Designing a nanobody against a Verrucomicrobiales toxin

The target is a toxin from Verrucomicrobiales, possibly a single domain of it, and the binder is a nanobody. Every structure and binding outcome here is computed by prediction rather than measured.

Target sequence: MTFRLSHAALEDLQSIDDYTVQTWDAEQADRYLAMIWATFERIAKHPTRWRIRADLHQDCRICFSGRHAILYRLQDGAIEIARVLHDAMDFPVHASDLFQGHE

Starting nanobody: DVQLQESGGGLVQAGGSLRLSCAASGSSDLFFVMGWWRQAPGKEREFVARITLLGVPHLADSVKGRFTISIDSAENTLALQMNRLKPEDTAVYYCFARDYGGYWGQGTQVTVSS

Residues are numbered sequentially along each chain, not by an antibody convention. The starting design sits against a helical face of the toxin. Its CDR1 loop places Phe32 among the target's Leu13, Gln14, Leu33 and Trp37. CDR2 runs across the target's Leu10, Gln14, Asp17 and Val21, while CDR3 meets Asp30, Ala34, Trp37 and Glu41. From the nanobody's framework, Phe47 and the binder's own Trp37 rest on the target's Ala26 and Glu27, respectively.

Each round alters the parent, meaning the best design so far, and is compared with it. All changes are to the binder.

Round 1. Y100L replaces a CDR3 tyrosine that lies against the target's Glu41 and hydrogen-bonds to it. The predicted binding outlook is neutral, and the parent stays. Leucine still touches Glu41 but cannot form the hydrogen bond, which suggests that the tyrosine's bond adds little overall.

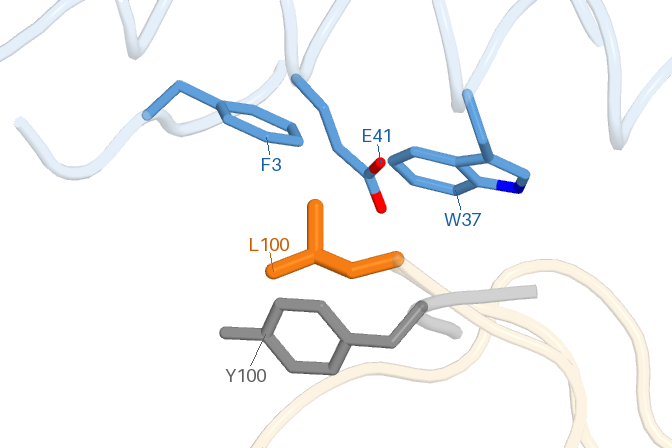
Y100L near the target's Trp37 and Glu41, with the old side chain in gray, the new one in orange and target residues in blue. In every panel, a dashed line is a polar contact in that particular model; the text counts only contacts that most of the models share.

Round 2. F32N puts a small amide in place of the CDR1 ring that contacts the target's Leu13, Gln14, Leu33 and Trp37. Should it be made, recognition of the target is predicted to deteriorate, so it is dropped. No reliable pose emerges. Asparagine is probably too small and polar to cover this largely hydrophobic patch.

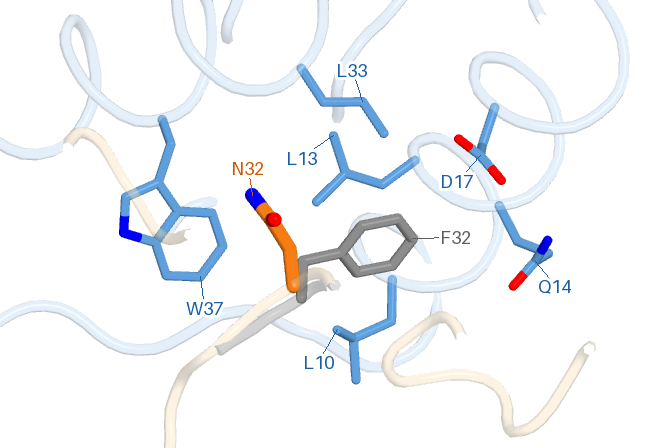
F32N among the target's Leu13, Gln14, Leu33 and Trp37.

Round 3. F32D and D99L come together, replacing that same ring and a CDR3 aspartate that touches and hydrogen-bonds to the target's Trp37. The pair leaves the predicted hold on the target looser, and neither is kept. The binder's placement becomes uncertain. Losing the ring could be enough to explain this, but the two effects cannot be separated.

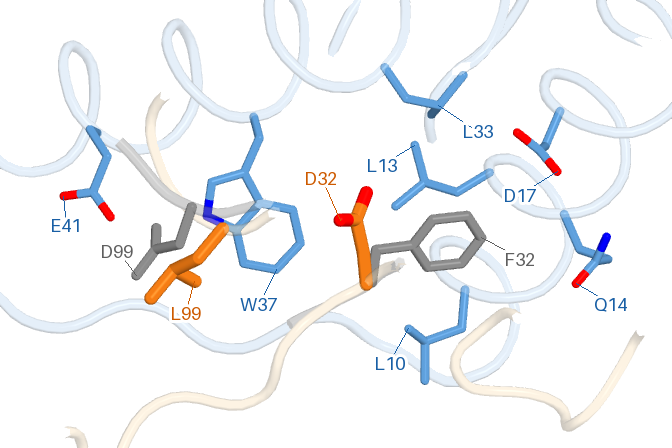
F32D and D99L, with the target's Leu13, Leu33, Trp37 and Glu41.

Round 4. R50D reverses the charge of a CDR2 arginine that forms a salt bridge with the target's Asp17 and touches Ala26. If it is applied, binding is expected to go down, so arginine stays. The complex has no dependable arrangement. Aspartate would both break the bridge and bring negative charge toward an acidic surface.

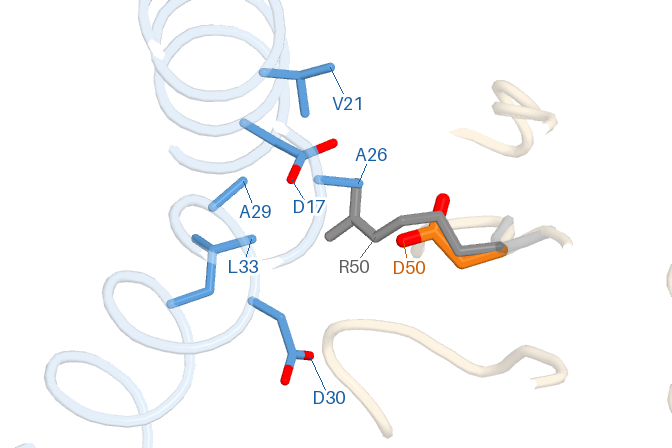
R50D near the target's Asp17, Ala26 and Asp30.

Round 5. R98K exchanges one positive residue for another in CDR3, where arginine pairs with the target's Asp30 and rests on Ala34. The resulting binder is predicted to be about as tight as the parent, which is retained. Lysine forms its salt bridge with the target's Glu41 instead, and the binder's Phe32 gains contact with Asp17. The original pairing with Asp30 appears replaceable.

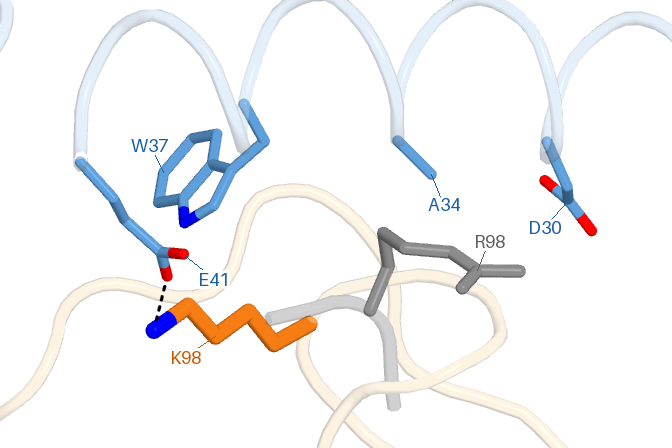
R98K with the target's Asp30, Ala34 and Glu41.

Round 6. H58L replaces a CDR2 histidine lying against the target's Val21. The computed outlook is essentially unchanged, and the change is not adopted. Leucine keeps the Val21 contact, while the binder's Phe32 and Tyr100 pick up the target's Asp17 and Ala38, respectively. A more hydrophobic partner for Val21 seems to offer no particular advantage.

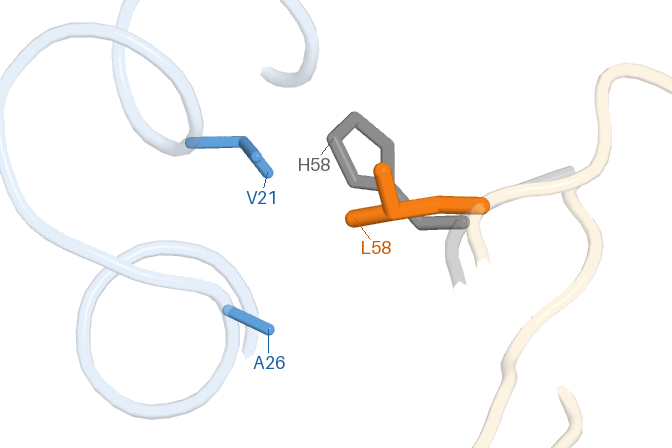
H58L beside the target's Val21 and Ala26.

Round 7. L54E introduces an acid where a CDR2 leucine covers the target's Leu10 and Gln14. With it, recognition is expected to suffer, and the parent stands. The prediction settles on no convincing pose. Glutamate is a poor partner for Leu10 and may also be repelled by the target's nearby Glu11.

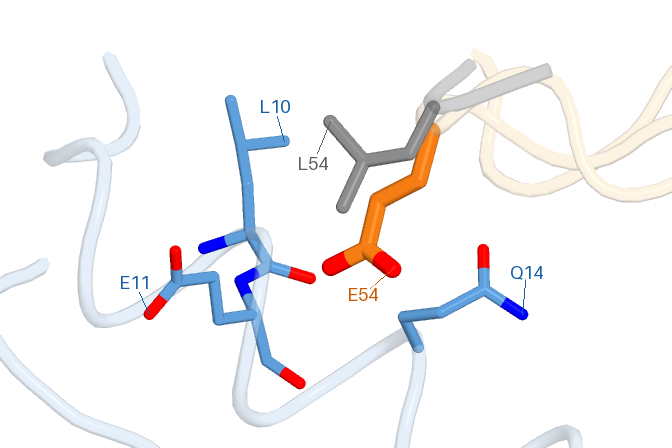
L54E near the target's Leu10, Glu11 and Gln14.

Round 8. V56F enlarges a CDR2 valine that sits against the target's Gln14. It leaves the modelled grip weaker than the parent's and is discarded. There is no trustworthy pose to inspect, so crowding by the larger ring is only a plausible explanation.

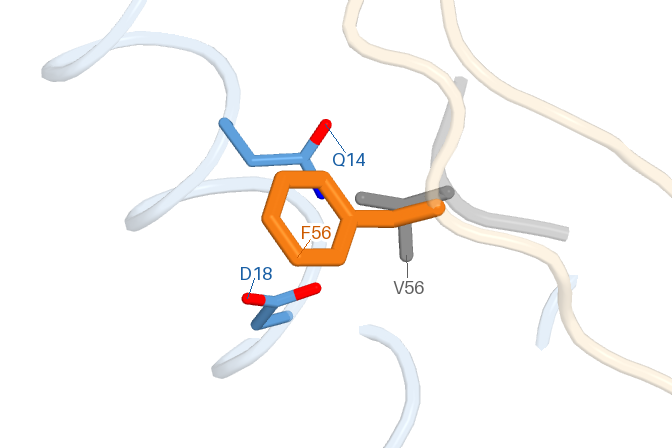
V56F beside the target's Gln14 and Asp18.

Round 9. T52R puts a long, charged side chain in place of a CDR2 threonine that touches and hydrogen-bonds to the target's Gln14. If it is applied, predicted binding falls, so threonine remains. The binder's position is left unresolved. Arginine may not fit where the short threonine makes its close polar contact.

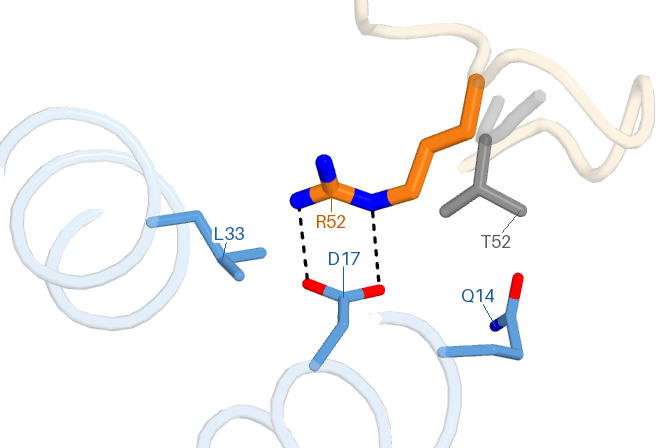
T52R with the target's Gln14, Asp17 and Leu33.

Round 10. Y100S trims the tyrosine that touches and hydrogen-bonds to the target's Glu41 down to a serine. The result is predicted to be a far tighter binder, and it becomes the parent. Serine keeps a hydrogen bond to Glu41 and also nestles against the target's Trp37 and Ala38, while the binder's Phe32 gains contact with Asp17. A small side chain probably lets CDR3 sit closer to the helix. That would fit round 1, where the bulkier leucine, which also lacks a hydroxyl, brings no predicted gain.

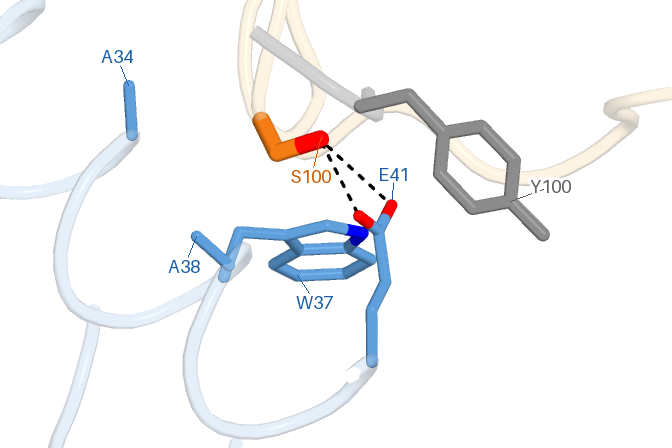
Y100S with the target's Trp37, Ala38 and Glu41.

Round 11. R50V removes the arginine that, in this parent, bridges to both Asp17 and Asp30 of the target and touches Ala26. The predicted outlook is strongly negative, and the change is rejected. No credible pose is found. Valine brings no repelling charge, so together with round 4 this suggests that the arginine's salt bridges themselves matter.

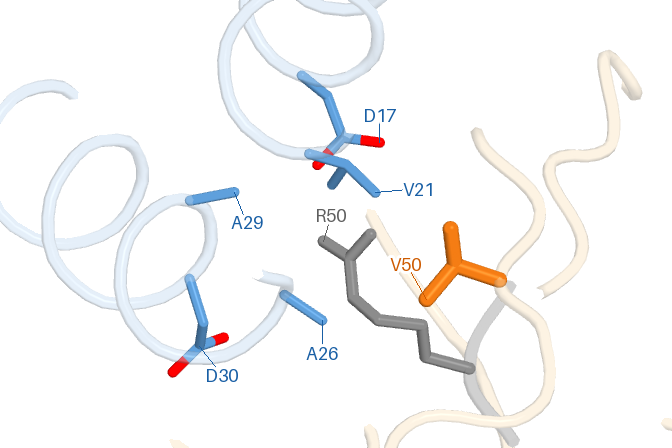
R50V near the target's Asp17, Ala26 and Asp30.

Round 12. F32D, this time alone, replaces the ring that now contacts the target's Leu13, Asp17, Leu33 and Trp37. Should it be made, modelled recognition deteriorates sharply, so phenylalanine stays. The binder cannot be placed with confidence. Like asparagine, aspartate probably leaves the hydrophobic patch uncovered, and it adds a negative charge near Asp17.

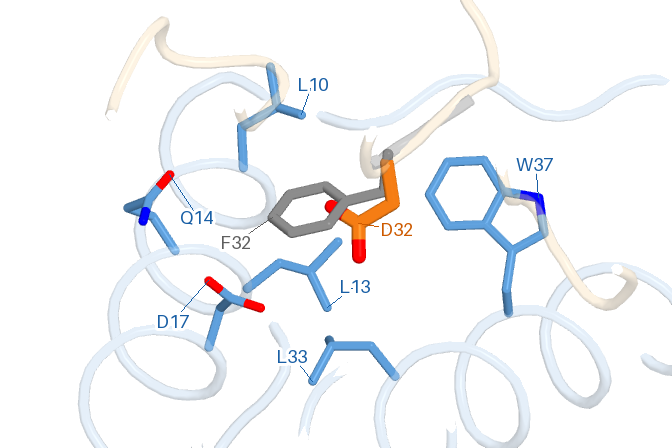
F32D among the target's Leu13, Asp17, Leu33 and Trp37.

Round 13. L30I rearranges the branching of a CDR1 leucine that leans on the target's Trp37. It leaves the predicted hold much as it was, and the parent is kept. Isoleucine makes the same contact, so either hydrophobic shape seems to serve.

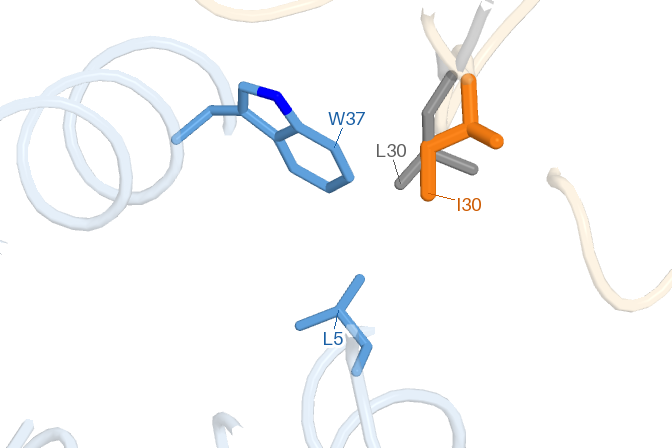
L30I near the target's Leu5 and Trp37.

Round 14. T52R is tried on the Ser100 parent, whose Thr52 still touches and hydrogen-bonds to the target's Gln14. If it is applied, binding is expected to drop, and it is set aside. Arginine forms salt bridges with the target's Asp17 and Asp30, but the pose shifts. The binder's Leu30 gains contact with the target's Leu5 and a backbone hydrogen bond to Trp37. The binder's Phe32 trades the target's Leu13 and Asp17 for Asp30, and Phe47 leaves Ala26. The new bridges apparently do not repay the disturbed packing and the lost bond to Gln14.

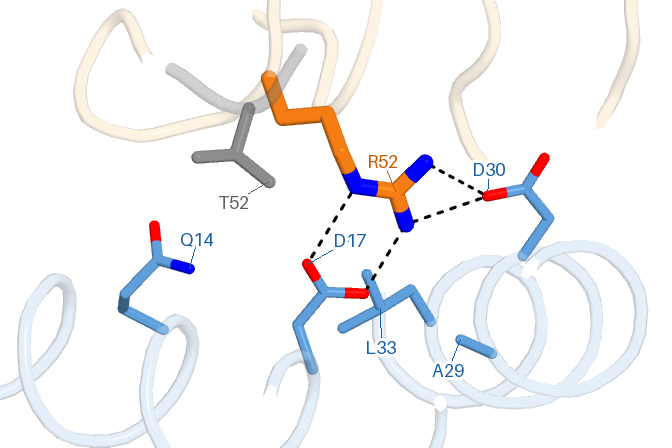
T52R with the target's Gln14, Asp17 and Asp30.

Round 15. H58N and R98T replace the histidine on the target's Val21 and the arginine that now simply rests against Asp30 and Ala34. The resulting binder is predicted to be tighter than the parent and takes its place. Asn58 only grazes the target's Asp17 and Val21, Thr98 makes no consistent contact, and the binder's Leu53 picks up the target's Leu10. These contacts do not explain the gain, and neither change can be credited alone.

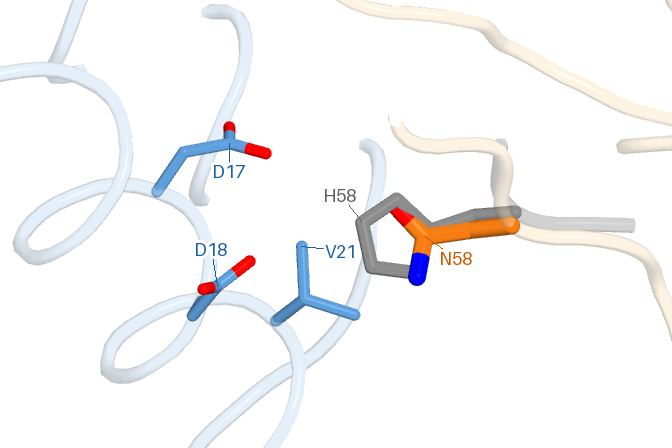
H58N near the target's Asp17, Asp18 and Val21.

Round 16. D99N neutralizes the CDR3 aspartate that lies against the target's Trp37, close to the likewise negative Glu41. The predicted outlook is positive, and the change is carried forward. Asparagine has nearly the same shape and keeps the Trp37 contact, so relief of charge repulsion is the likely reason.

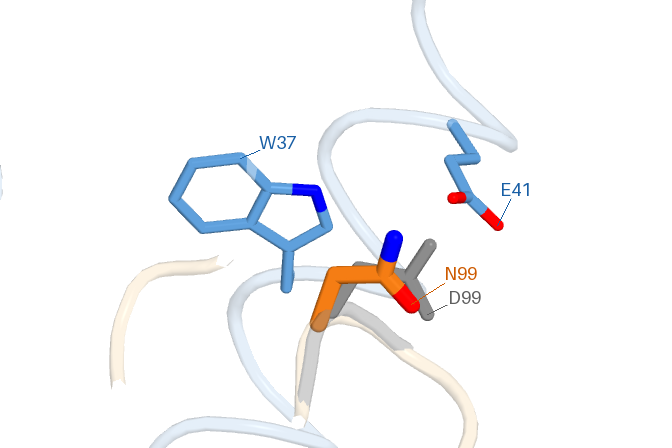
D99N beside the target's Trp37 and Glu41.

The best design overall carries H58N, R98T, D99N and Y100S. It is predicted to bind far better than the starting nanobody, and its interface is modelled with confidence.

Final nanobody: DVQLQESGGGLVQAGGSLRLSCAASGSSDLFFVMGWWRQAPGKEREFVARITLLGVPNLADSVKGRFTISIDSAENTLALQMNRLKPEDTAVYYCFATNSGGYWGQGTQVTVSS

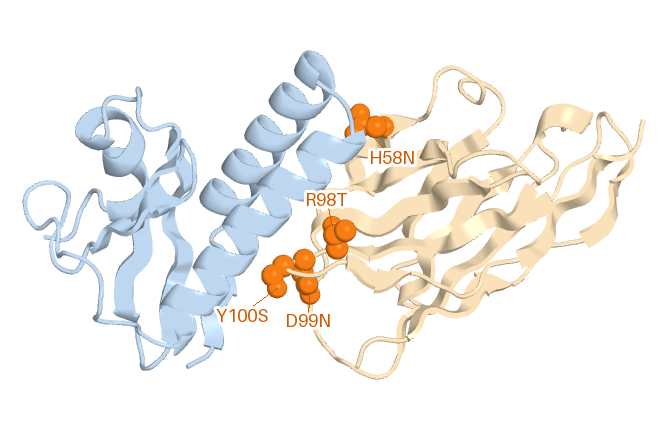
The whole final complex, with the target in pale blue, the binder in pale orange and the side chains that differ from the start as orange spheres.

Against this target, the predictions favor a binder that covers the hydrophobic patches and complements the acids around them. Two binder positions appear to carry the interface: a large hydrophobic side chain at 32, here phenylalanine, over the target's Leu13, Leu33 and Trp37, and arginine at 50, paired with Asp17 and Asp30. Around the target's Leu10 and Gln14, they favor keeping the binder's hydrogen-bonding Thr52, hydrophobic Leu54 and compact Val56. Facing the target's Trp37, Ala38 and Glu41, they favor small, uncharged polar residues, with asparagine at binder position 99 and serine at 100.

Binder positions 30, 58 and 98 look more tolerant, with Asn58 and Thr98 favored as a pair. The predictions argue against small polar residues at 32, losing the positive charge at 50, acids at 54 or 99, and bulky replacements at 52 or 56, even when a longer side chain offers new salt bridges.